The target was the NADH-FMN oxidoreductase RutF, a flavin reductase (DIM6/NTAB) family protein from Balneolaceae.

Target sequence: MEHSVCISRADIDDMDRVHRLKLINGLSGFKSANLIGTGSKEDGENLAVFSSFIHLGSDPPLLGCILRPNTVPRHTWNNIKSEGWYTVNHINEDIYEQAHQTSGKYHKEISEFDVSDLTPWYSKKCTAPYVNESRINIGLKPIEKHMIEANQTMLLVGSIQEVWLNRSFIDTDGFLDIEKAGTVAVSGLDGYHSTSLLDKLDYVRVENEKSREEKE

Starting nanobody (VHH) sequence, numbered consecutively along the chain: EVQLLESGGGLVQAGDSLRLSCAASGRTDSIILMGWFRQAPGKEREFVAAISRSRDSTYYADSVKGRFTISRDNAKNTVYLQMNSLKPEDTAIYYCAALAFKYDPSGRLEGPLLYWGQGTQVTVSS

The predicted pose of the binder on its target:
């Protein structure tokens, strides 16, 4: 049955911790689902699930993400800083259960690649591990970091250096069909979703039949 | 499930060597990692060493690097901890541990579970 409620800030503050967590993490909608590869072959390989990646621009090609001190393995930022590289690997419908295991609390010396039984690989340029079972892999260099004072989180800006994918995922018009790659989405902290494309819509143009300045 | 049986503990003098064994039985195909923790009197249980099932990855606590070596025999589902140059501070109960995936009756992955052996005493006299 349909009914409307208002959940005020005061109501949120009074919520049970688990209920508040689930509600608030669900409000941002469907989120990207990625594995971040950090470290190196020589210094230890780390892997963590991230759902905070955002598009920051195509020229220059930038991705952002939020690093939280209590939910990101503390080695992630140190490895990114020391190596100067990290990878972003799409989680797909075949590996999301294995990827989810990287969020467990394991001893700091143990690589999440072993815990998840996922396979690292390296390109010629990138010193950080890619995930072999992922079908779209992105190599990044960190270029900016911004502290968010409200909750002491960090926005990391990454410059895209290389992308590895099967060419068949790119349509003839340049559209990247991540659904063909089996890329999944996350809602909340633990809801994994396949997707179904509704439509690809034309660029919206506003025409003015009376404008003299817009004449051919 | 997974059961773990340790052996090889005992009393030795400082500088001696000792080899611990841990045999796994039950659902051993679900094991991701096997290894050792130790607990000295009045202290928290601490990580010692681990070895992965699918990779030749070995992991060591800083306090034992260079002195302890973990290895495995896949045919026997057994891991070994070779402990060299033992010190009095290595005195502890040593627990075998296995991290294994657990699956429900329908075959769905429920996540990893940490299984423990009963422990074996290692005492290093000065």
């Amino acid at each position: 049955m349909e009914h409307s409620v208002c959940i005020s800030r005061a109501d949120i503050d009074d919520m049970d911790r688990v209920h508040r967590l689930k509600l608030i993490n669900g409000l941002s909608g469907f989120k990207s689902a990625n594995l971040i590869g950090t470290g190196s072959k020589e210094d230890g390989e780390n892997l963590a699930v991230f759902s905070s990646f955002i598009h920051l621009g195509s020229d220059p090609p930038l991705l952002g993400c939020i690093l939280r001190p209590n939910t990101v393995p503390r080695h992630t930022w140190n490895n990114i800083k020391s190596e100067g590289w990290y990878t972003v690997n799409h989680i797909n419908e075949d590996i999301y259960e294995q990827a989810h295991q990287t969020s467990g609390k394991y001893h700091k010396e143990i690589s999440e690649f072993d815990v998840s039984d996922l396979t690292p690989w390296y390109s010629k340029k990138c010193t950080a591990p890619y995930v072999n079972e992922s079908r779209i892999n992105i190599g990044l260099k960190p270029i900016e970091k911004h502290m968010i004072e409200a909750n002491q989180t960090m926005l990391l800006v990454g410059s895209i250096q290389e992308v590895w994918l099967n060419r068949s995922f790119i349509d003839t018009d340049g559209f990247l069909d991540i659904e063909k790659a089996g890329t999944v989405a996350v809602s909340g902290l633990d809801g994994y979703h396949s997707t179904s494309l509704l439509d690809k819509l034309d660029y919206v143009r506003v025409e003015n039949e009376k404008s003299r300045e817009e004449k051919e | 499930e997974v059961q773990l049986l340790e052996s090889g503990g005992g009393l030795v003098q400082a500088g001696d060597s000792l080899r611990l064994s841990c045999a796994a039985s039950g659902r051993t195909d679900s094991i991701i990692l096997m290894g050792w923790f130790r607990q000295a009197p009045g202290k928290e249980r601490e990580f010692v060493a681990a070895i992965s099932r699918s990779r030749d990855s070995t992991y060591y606590a800083d306090s034992v690097k260079g002195r302890f070596t973990i290895s495995r025999d896949n045919a026997k589902n057994t891991v070994y901890l070779q402990m060299n140059s033992l010190k009095p501070e290595d005195t502890a109960i040593y627990y075998c541990a296995a991290l294994a995936f657990k699956y429900d009756p329908s075959g769905r992955l429920e996540g990893p579970l940490l299984y423990w052996g009963q422990g074996t005493q290692v005492t290093v006299s000065s």

All structures and changes in binding were predicted by computation, and none was confirmed by measurement.

The first variant carried S52Y in CDR2 of the binder. The starting design, which served as the baseline, had no reliable placement on the target, so S52 had no assignable contacts. When S52Y was introduced, predicted binding was weakened. The variant could not be placed either, leaving the loss unexplained, and serine was kept.

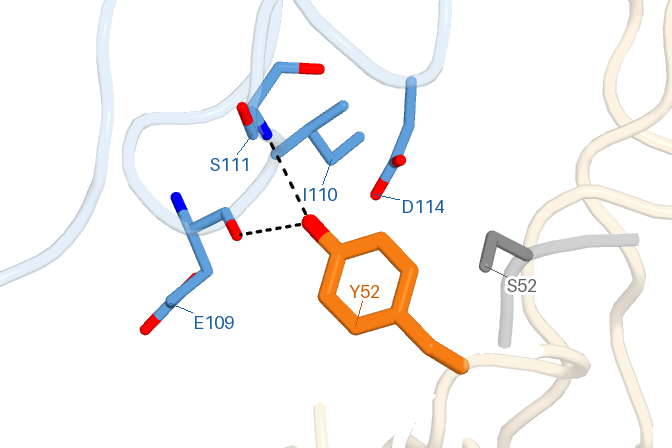
Binder mutation S52Y is shown with the old side chain in gray, the new one in orange, and target E109, I110, S111 and D114 in blue. Only one of the repeated predictions is pictured each time, with dashes for its possible hydrogen bonds; the discussion ignores those that don't recur across predictions.

P112M replaced a CDR3 proline, whose contacts were likewise undefined. In the model, this mutation rendered the binder stickier toward the target, and the variant became the baseline. A defined complex emerged, with M112 resting against target Q101. The long, flexible methionine may have supplied a packing surface, although removing proline could also have freed the loop's backbone.

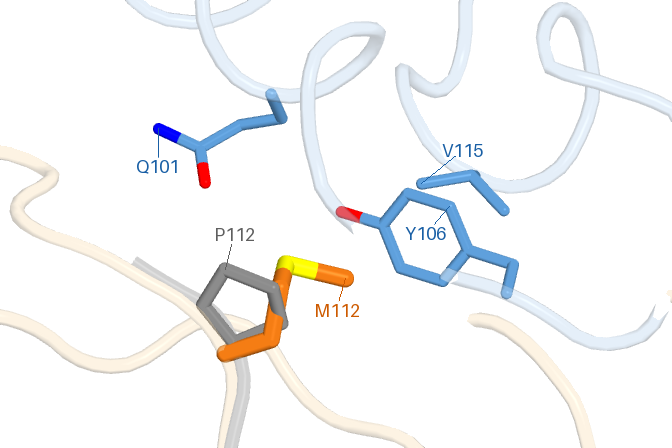
P112M is shown with target Q101, Y106 and V115.

S52N and R55I were made together in CDR2. S52 had lain against target D114, while R55 had formed salt bridges with target E45 and D114 and leaned on target P120. Predicted binding after these mutations was much weaker, and both were discarded. No dependable complex remained. Isoleucine could not have replaced arginine's charge pairing, a plausible cause, but the effect of N52 was not separated.

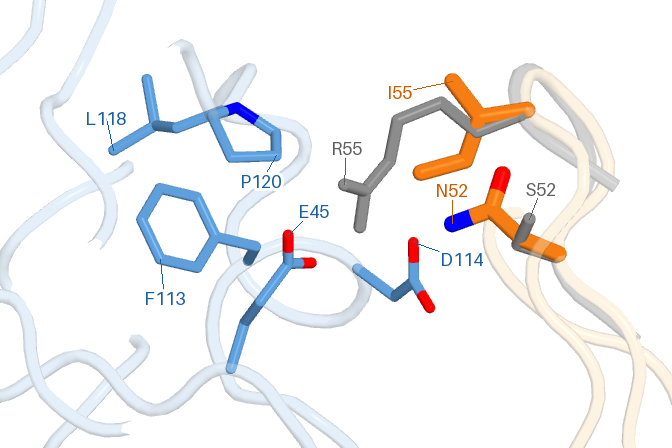
R55I and S52N are overlaid on the earlier design's pose, with target E45, F113, D114, L118 and P120.

The next variant combined Y59N in CDR2 with L109G in CDR3. Y59 had spanned target E109, I110, S111 and D114, hydrogen bonding to D114 and the S111 backbone. Binder L109 had packed against the helical target residues E97, Q98 and Q101. The variant showed greatly reduced predicted binding and was dropped. Its position was uncertain, perhaps because the smaller residues withdrew packing from both loops at once.

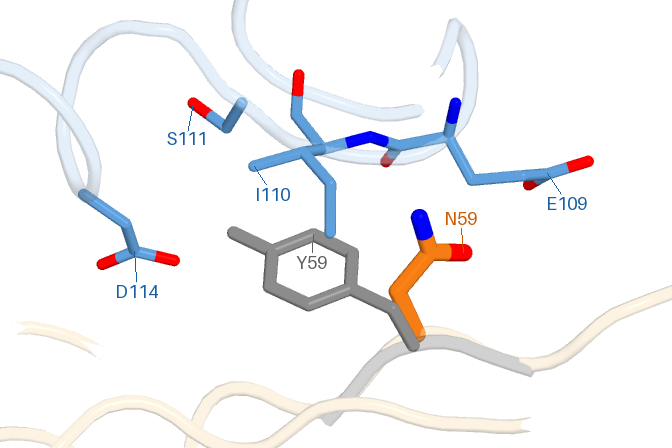
Y59N is overlaid on the earlier design's pose, with target E109, I110, S111 and D114.

L109T and E110D altered neighboring CDR3 residues. L109 had contacted target E97, Q98 and Q101, whereas binder E110 had no lasting partner. Per the model, the pair probably lowered affinity, so the baseline stood. No new contacts could be trusted. The smaller, more polar threonine may have covered the helix poorly, or the shorter aspartate may have disturbed the loop.

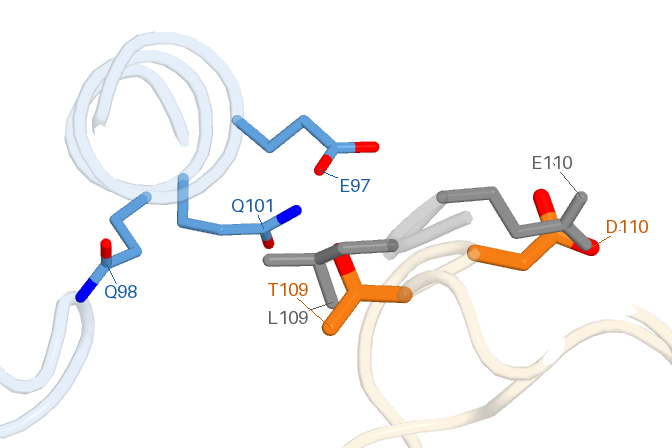
L109T and E110D are shown with target E97, Q98 and Q101.

R108Y replaced a CDR3 arginine that had formed a salt bridge with target E97. The computed result was far poorer binding, and arginine stayed. The variant had no clear binding orientation. Tyrosine is neutral and comparatively rigid, so the loss suggested that this acidic spot suited a flexible, positive side chain.

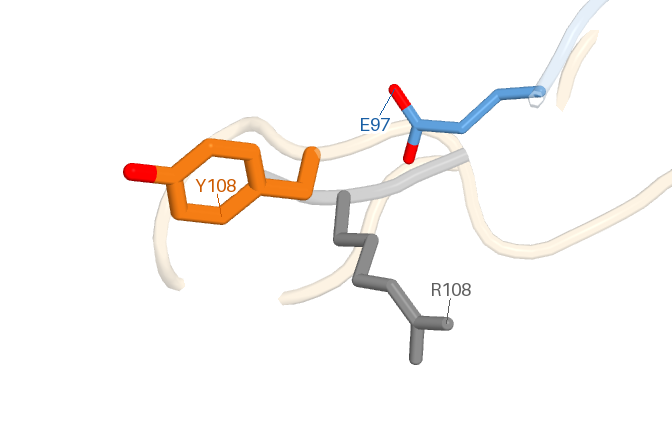
R108Y is shown with target E97.

L109Y put an aromatic ring where the binder's leucine had met target E97, Q98 and Q101. When it was introduced into the baseline, predicted binding was greatly weakened, and it was rejected. The binder again lacked a reliable placement, possibly because the ring was too bulky to fit against the helix.

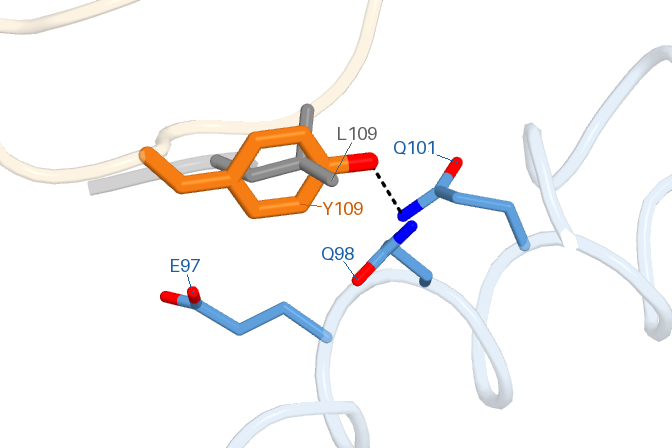
L109Y is shown with target E97, Q98 and Q101.

S54R in CDR2 was paired with L109I. S54 had only grazed target D117, and L109 had lain along target E97, Q98 and Q101. These mutations made the modelled binder stickier, and both entered the baseline. R54 packed against target D117 and formed a salt bridge with it, while I109 retained only target Q101. Binder S52 exchanged its packing on target D114 for a hydrogen bond. The new charge pair was a likely contributor, although neither mutation was tested alone.

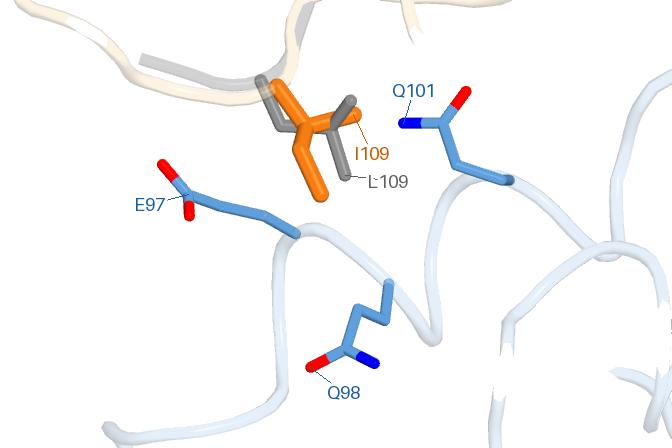
L109I is shown with target E97, Q98 and Q101.

F101K and M112I both fell in CDR3. Binder F101 had rested on target D117, and M112 on target Q101 and Y106. Predicted binding after the changes was weaker, and neither was kept. I112 retained methionine's partners, but K101 scarcely reached target D117 and formed no salt bridge. Lost aromatic packing may have been the cost, since a positive charge near an acid does not guarantee pairing.

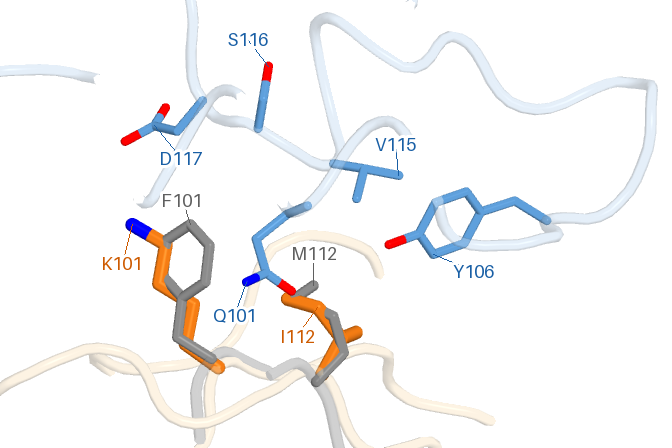
M112I and F101K are shown with target Q101, Y106, V115, S116 and D117.

L99I and G111V also lay in CDR3, where L99 had packed against target Y106 and G111 had brushed target Q101. This variant showed sharply reduced binding in the prediction and was set aside. Its contacts could not be established. Both new residues branch close to the backbone and might have distorted the loop, but their effects were not separable.

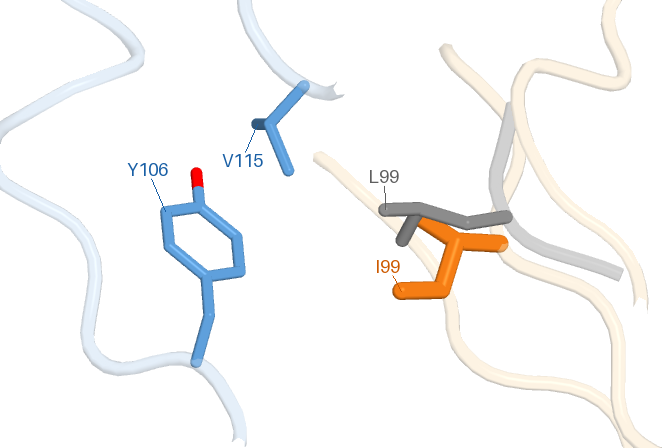
L99I is shown with target Y106 and V115.

Y59Q and F101M replaced aromatic residues in CDR2 and CDR3. Y59 had covered target E109, I110, S111 and D114, hydrogen bonding to D114, and F101 had contacted target D117. According to the model, the mutations probably lowered affinity greatly, and the baseline was retained. No convincing complex formed, suggesting that flexible side chains could not substitute for one or both flat rings.

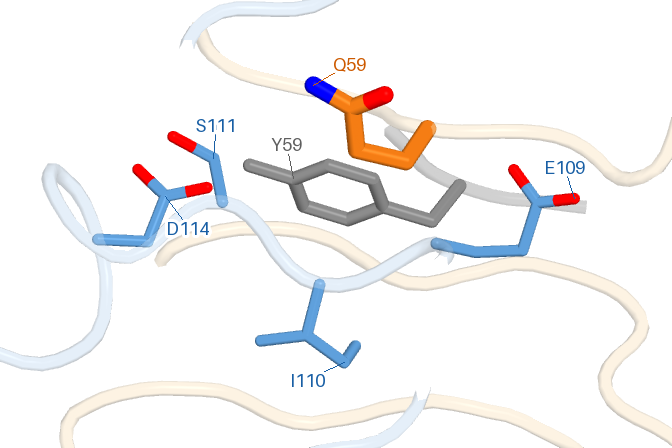
Y59Q is shown with target E109, I110, S111 and D114.

R54M and R55G changed adjacent CDR2 arginines. R54 had paired with target D117, and R55 had paired with target E45 and D114 while touching P120. The predicted outcome was poorer binding, so both arginines stayed. Neither new residue held a steady contact. Binder R53 took up a salt bridge with target D117, and binder L33 replaced framework F47 against target I110. These rearrangements apparently did not make up for the lost charge pairs.

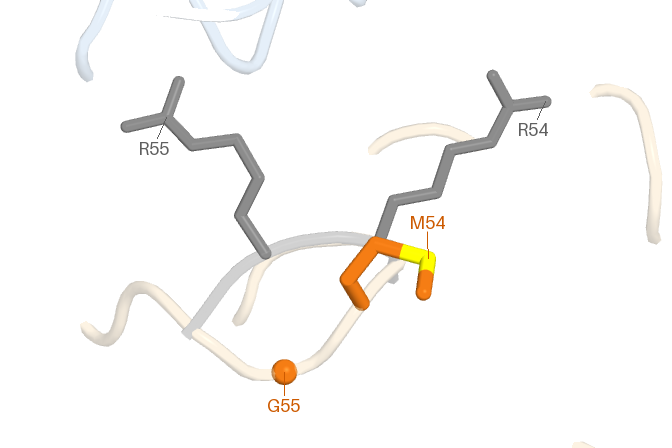
R55G and R54M are shown with the old binder overlaid on the new pose and no target residue near enough to draw.

S57T added a methyl group to a CDR2 serine that had hydrogen bonded to target D114. When it was introduced, predicted binding was left essentially unchanged, and it was not adopted. T57 only skimmed target D114, and binder S52 switched from hydrogen bonding to packing there. Binder Y59 gained a hydrogen bond to the target S111 backbone, so gains and losses may have balanced.

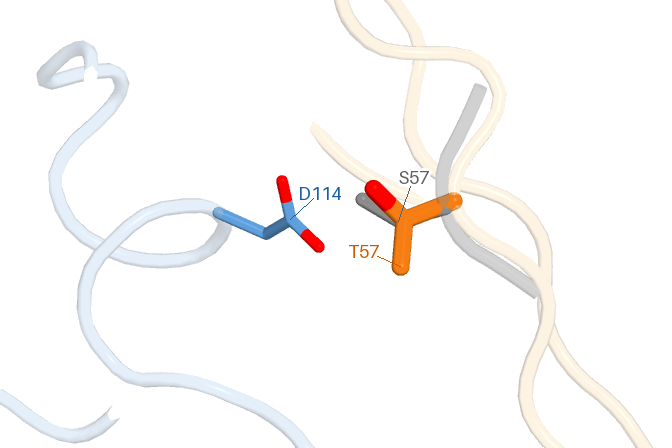
S57T is shown with target D114.

I32T changed a CDR1 residue that had packed against target V115. The mutation rendered the binder stickier in the model and joined the baseline. T32 kept that packing and added a hydrogen bond to the target V115 backbone. Binder S52, L99 and F101 also gained packing on target D114, V115 and Q101, respectively. Threonine probably suited this site by offering both a nonpolar surface and a hydroxyl group.

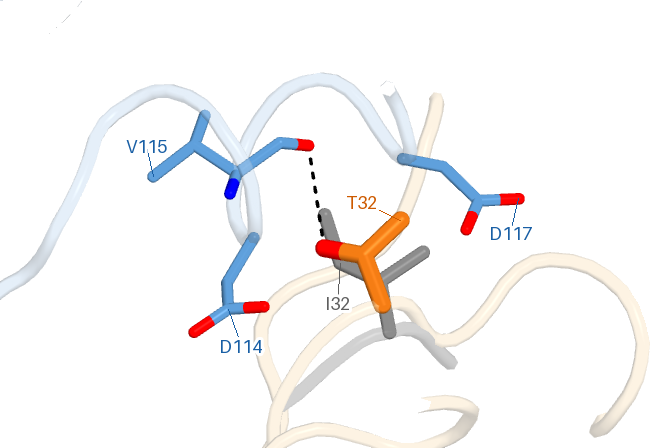
I32T is shown with target D114, V115 and D117.

S57T was then combined with L113I in CDR3. S57 had hydrogen bonded to target D114, while binder L113 had no persistent target contact. Predicted binding after these mutations was stronger, and both were carried forward. T57 barely met target D114 and I113 still had no steady partner, but binder R54 gained hydrogen bonds to target T119 and the target D117 backbone. The earlier neutrality of S57T suggested an indirect role for L113I, although the baseline had changed in between.

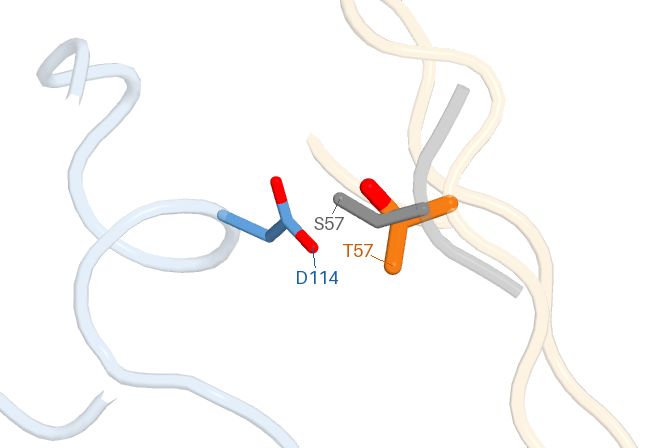
S57T is shown beside target D114.

L99F and I109L were made together in CDR3. L99 had contacted target Y106 and V115, and I109 had contacted target E97 and Q101. The computed result was far poorer binding, and both were rejected. F99 kept target Y106 but lost V115, whereas L109 kept its partners and added a hydrogen bond from its backbone to target E97. Binder L33 also left target V115, and binder R54 lost its bond to the target D117 backbone. The larger ring may have shifted the interface, although it was not tested alone.

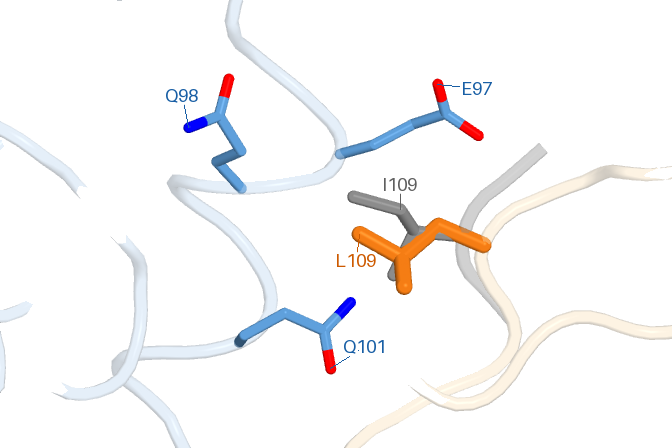
I109L is shown with target E97, Q98 and Q101.

The best design carried I32T, S54R, S57T, L109I, P112M and L113I. It had a confidently modelled interface and was predicted to bind far better than the starting nanobody.

Final sequence: EVQLLESGGGLVQAGDSLRLSCAASGRTDSITLMGWFRQAPGKEREFVAAISRRRDTTYYADSVKGRFTISRDNAKNTVYLQMNSLKPEDTAIYYCAALAFKYDPSGRIEGMILYWGQGTQVTVSS

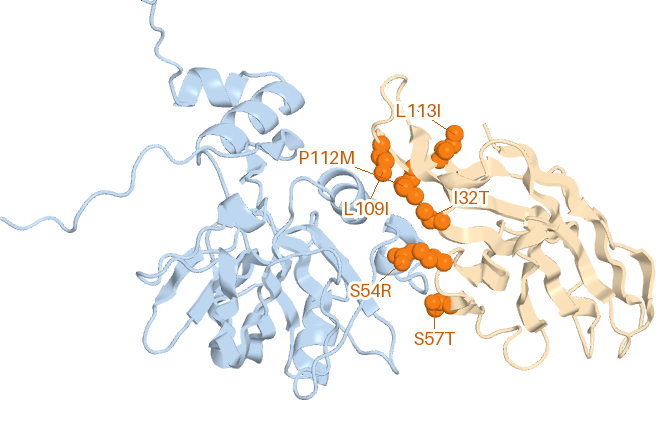
The final complex is shown with the target in pale blue, the binder in pale orange, and side chains that differ from the start as orange spheres.

Overall, the predictions favored a binder that met this acidic surface with arginines. Binder R54 paired with target D117 and E133, binder R55 paired with target E45 and D114, and binder R108 lay against target E97 while hydrogen bonding to target Y96. They also favored aromatic rings at binder positions 59 and 101, with tyrosine across target E109, I110 and D114, and phenylalanine against target Q98, Q101, S116 and D117. Threonine suited binder position 32 beside target V115. Nonpolar, nonaromatic side chains suited CDR3, where L99 and M112 covered target Y106 and V115, and I109 met target E97 and Q101.

The predictions disfavored removing those arginines or rings, placing glycine, threonine or tyrosine at binder position 109, and replacing binder L99 with isoleucine or phenylalanine. Many of these preferences rested on paired mutations. The clearest, from single changes in the binder, were for threonine at 32, arginine at 108 and methionine at 112, and against tyrosine at 52, 108 and 109.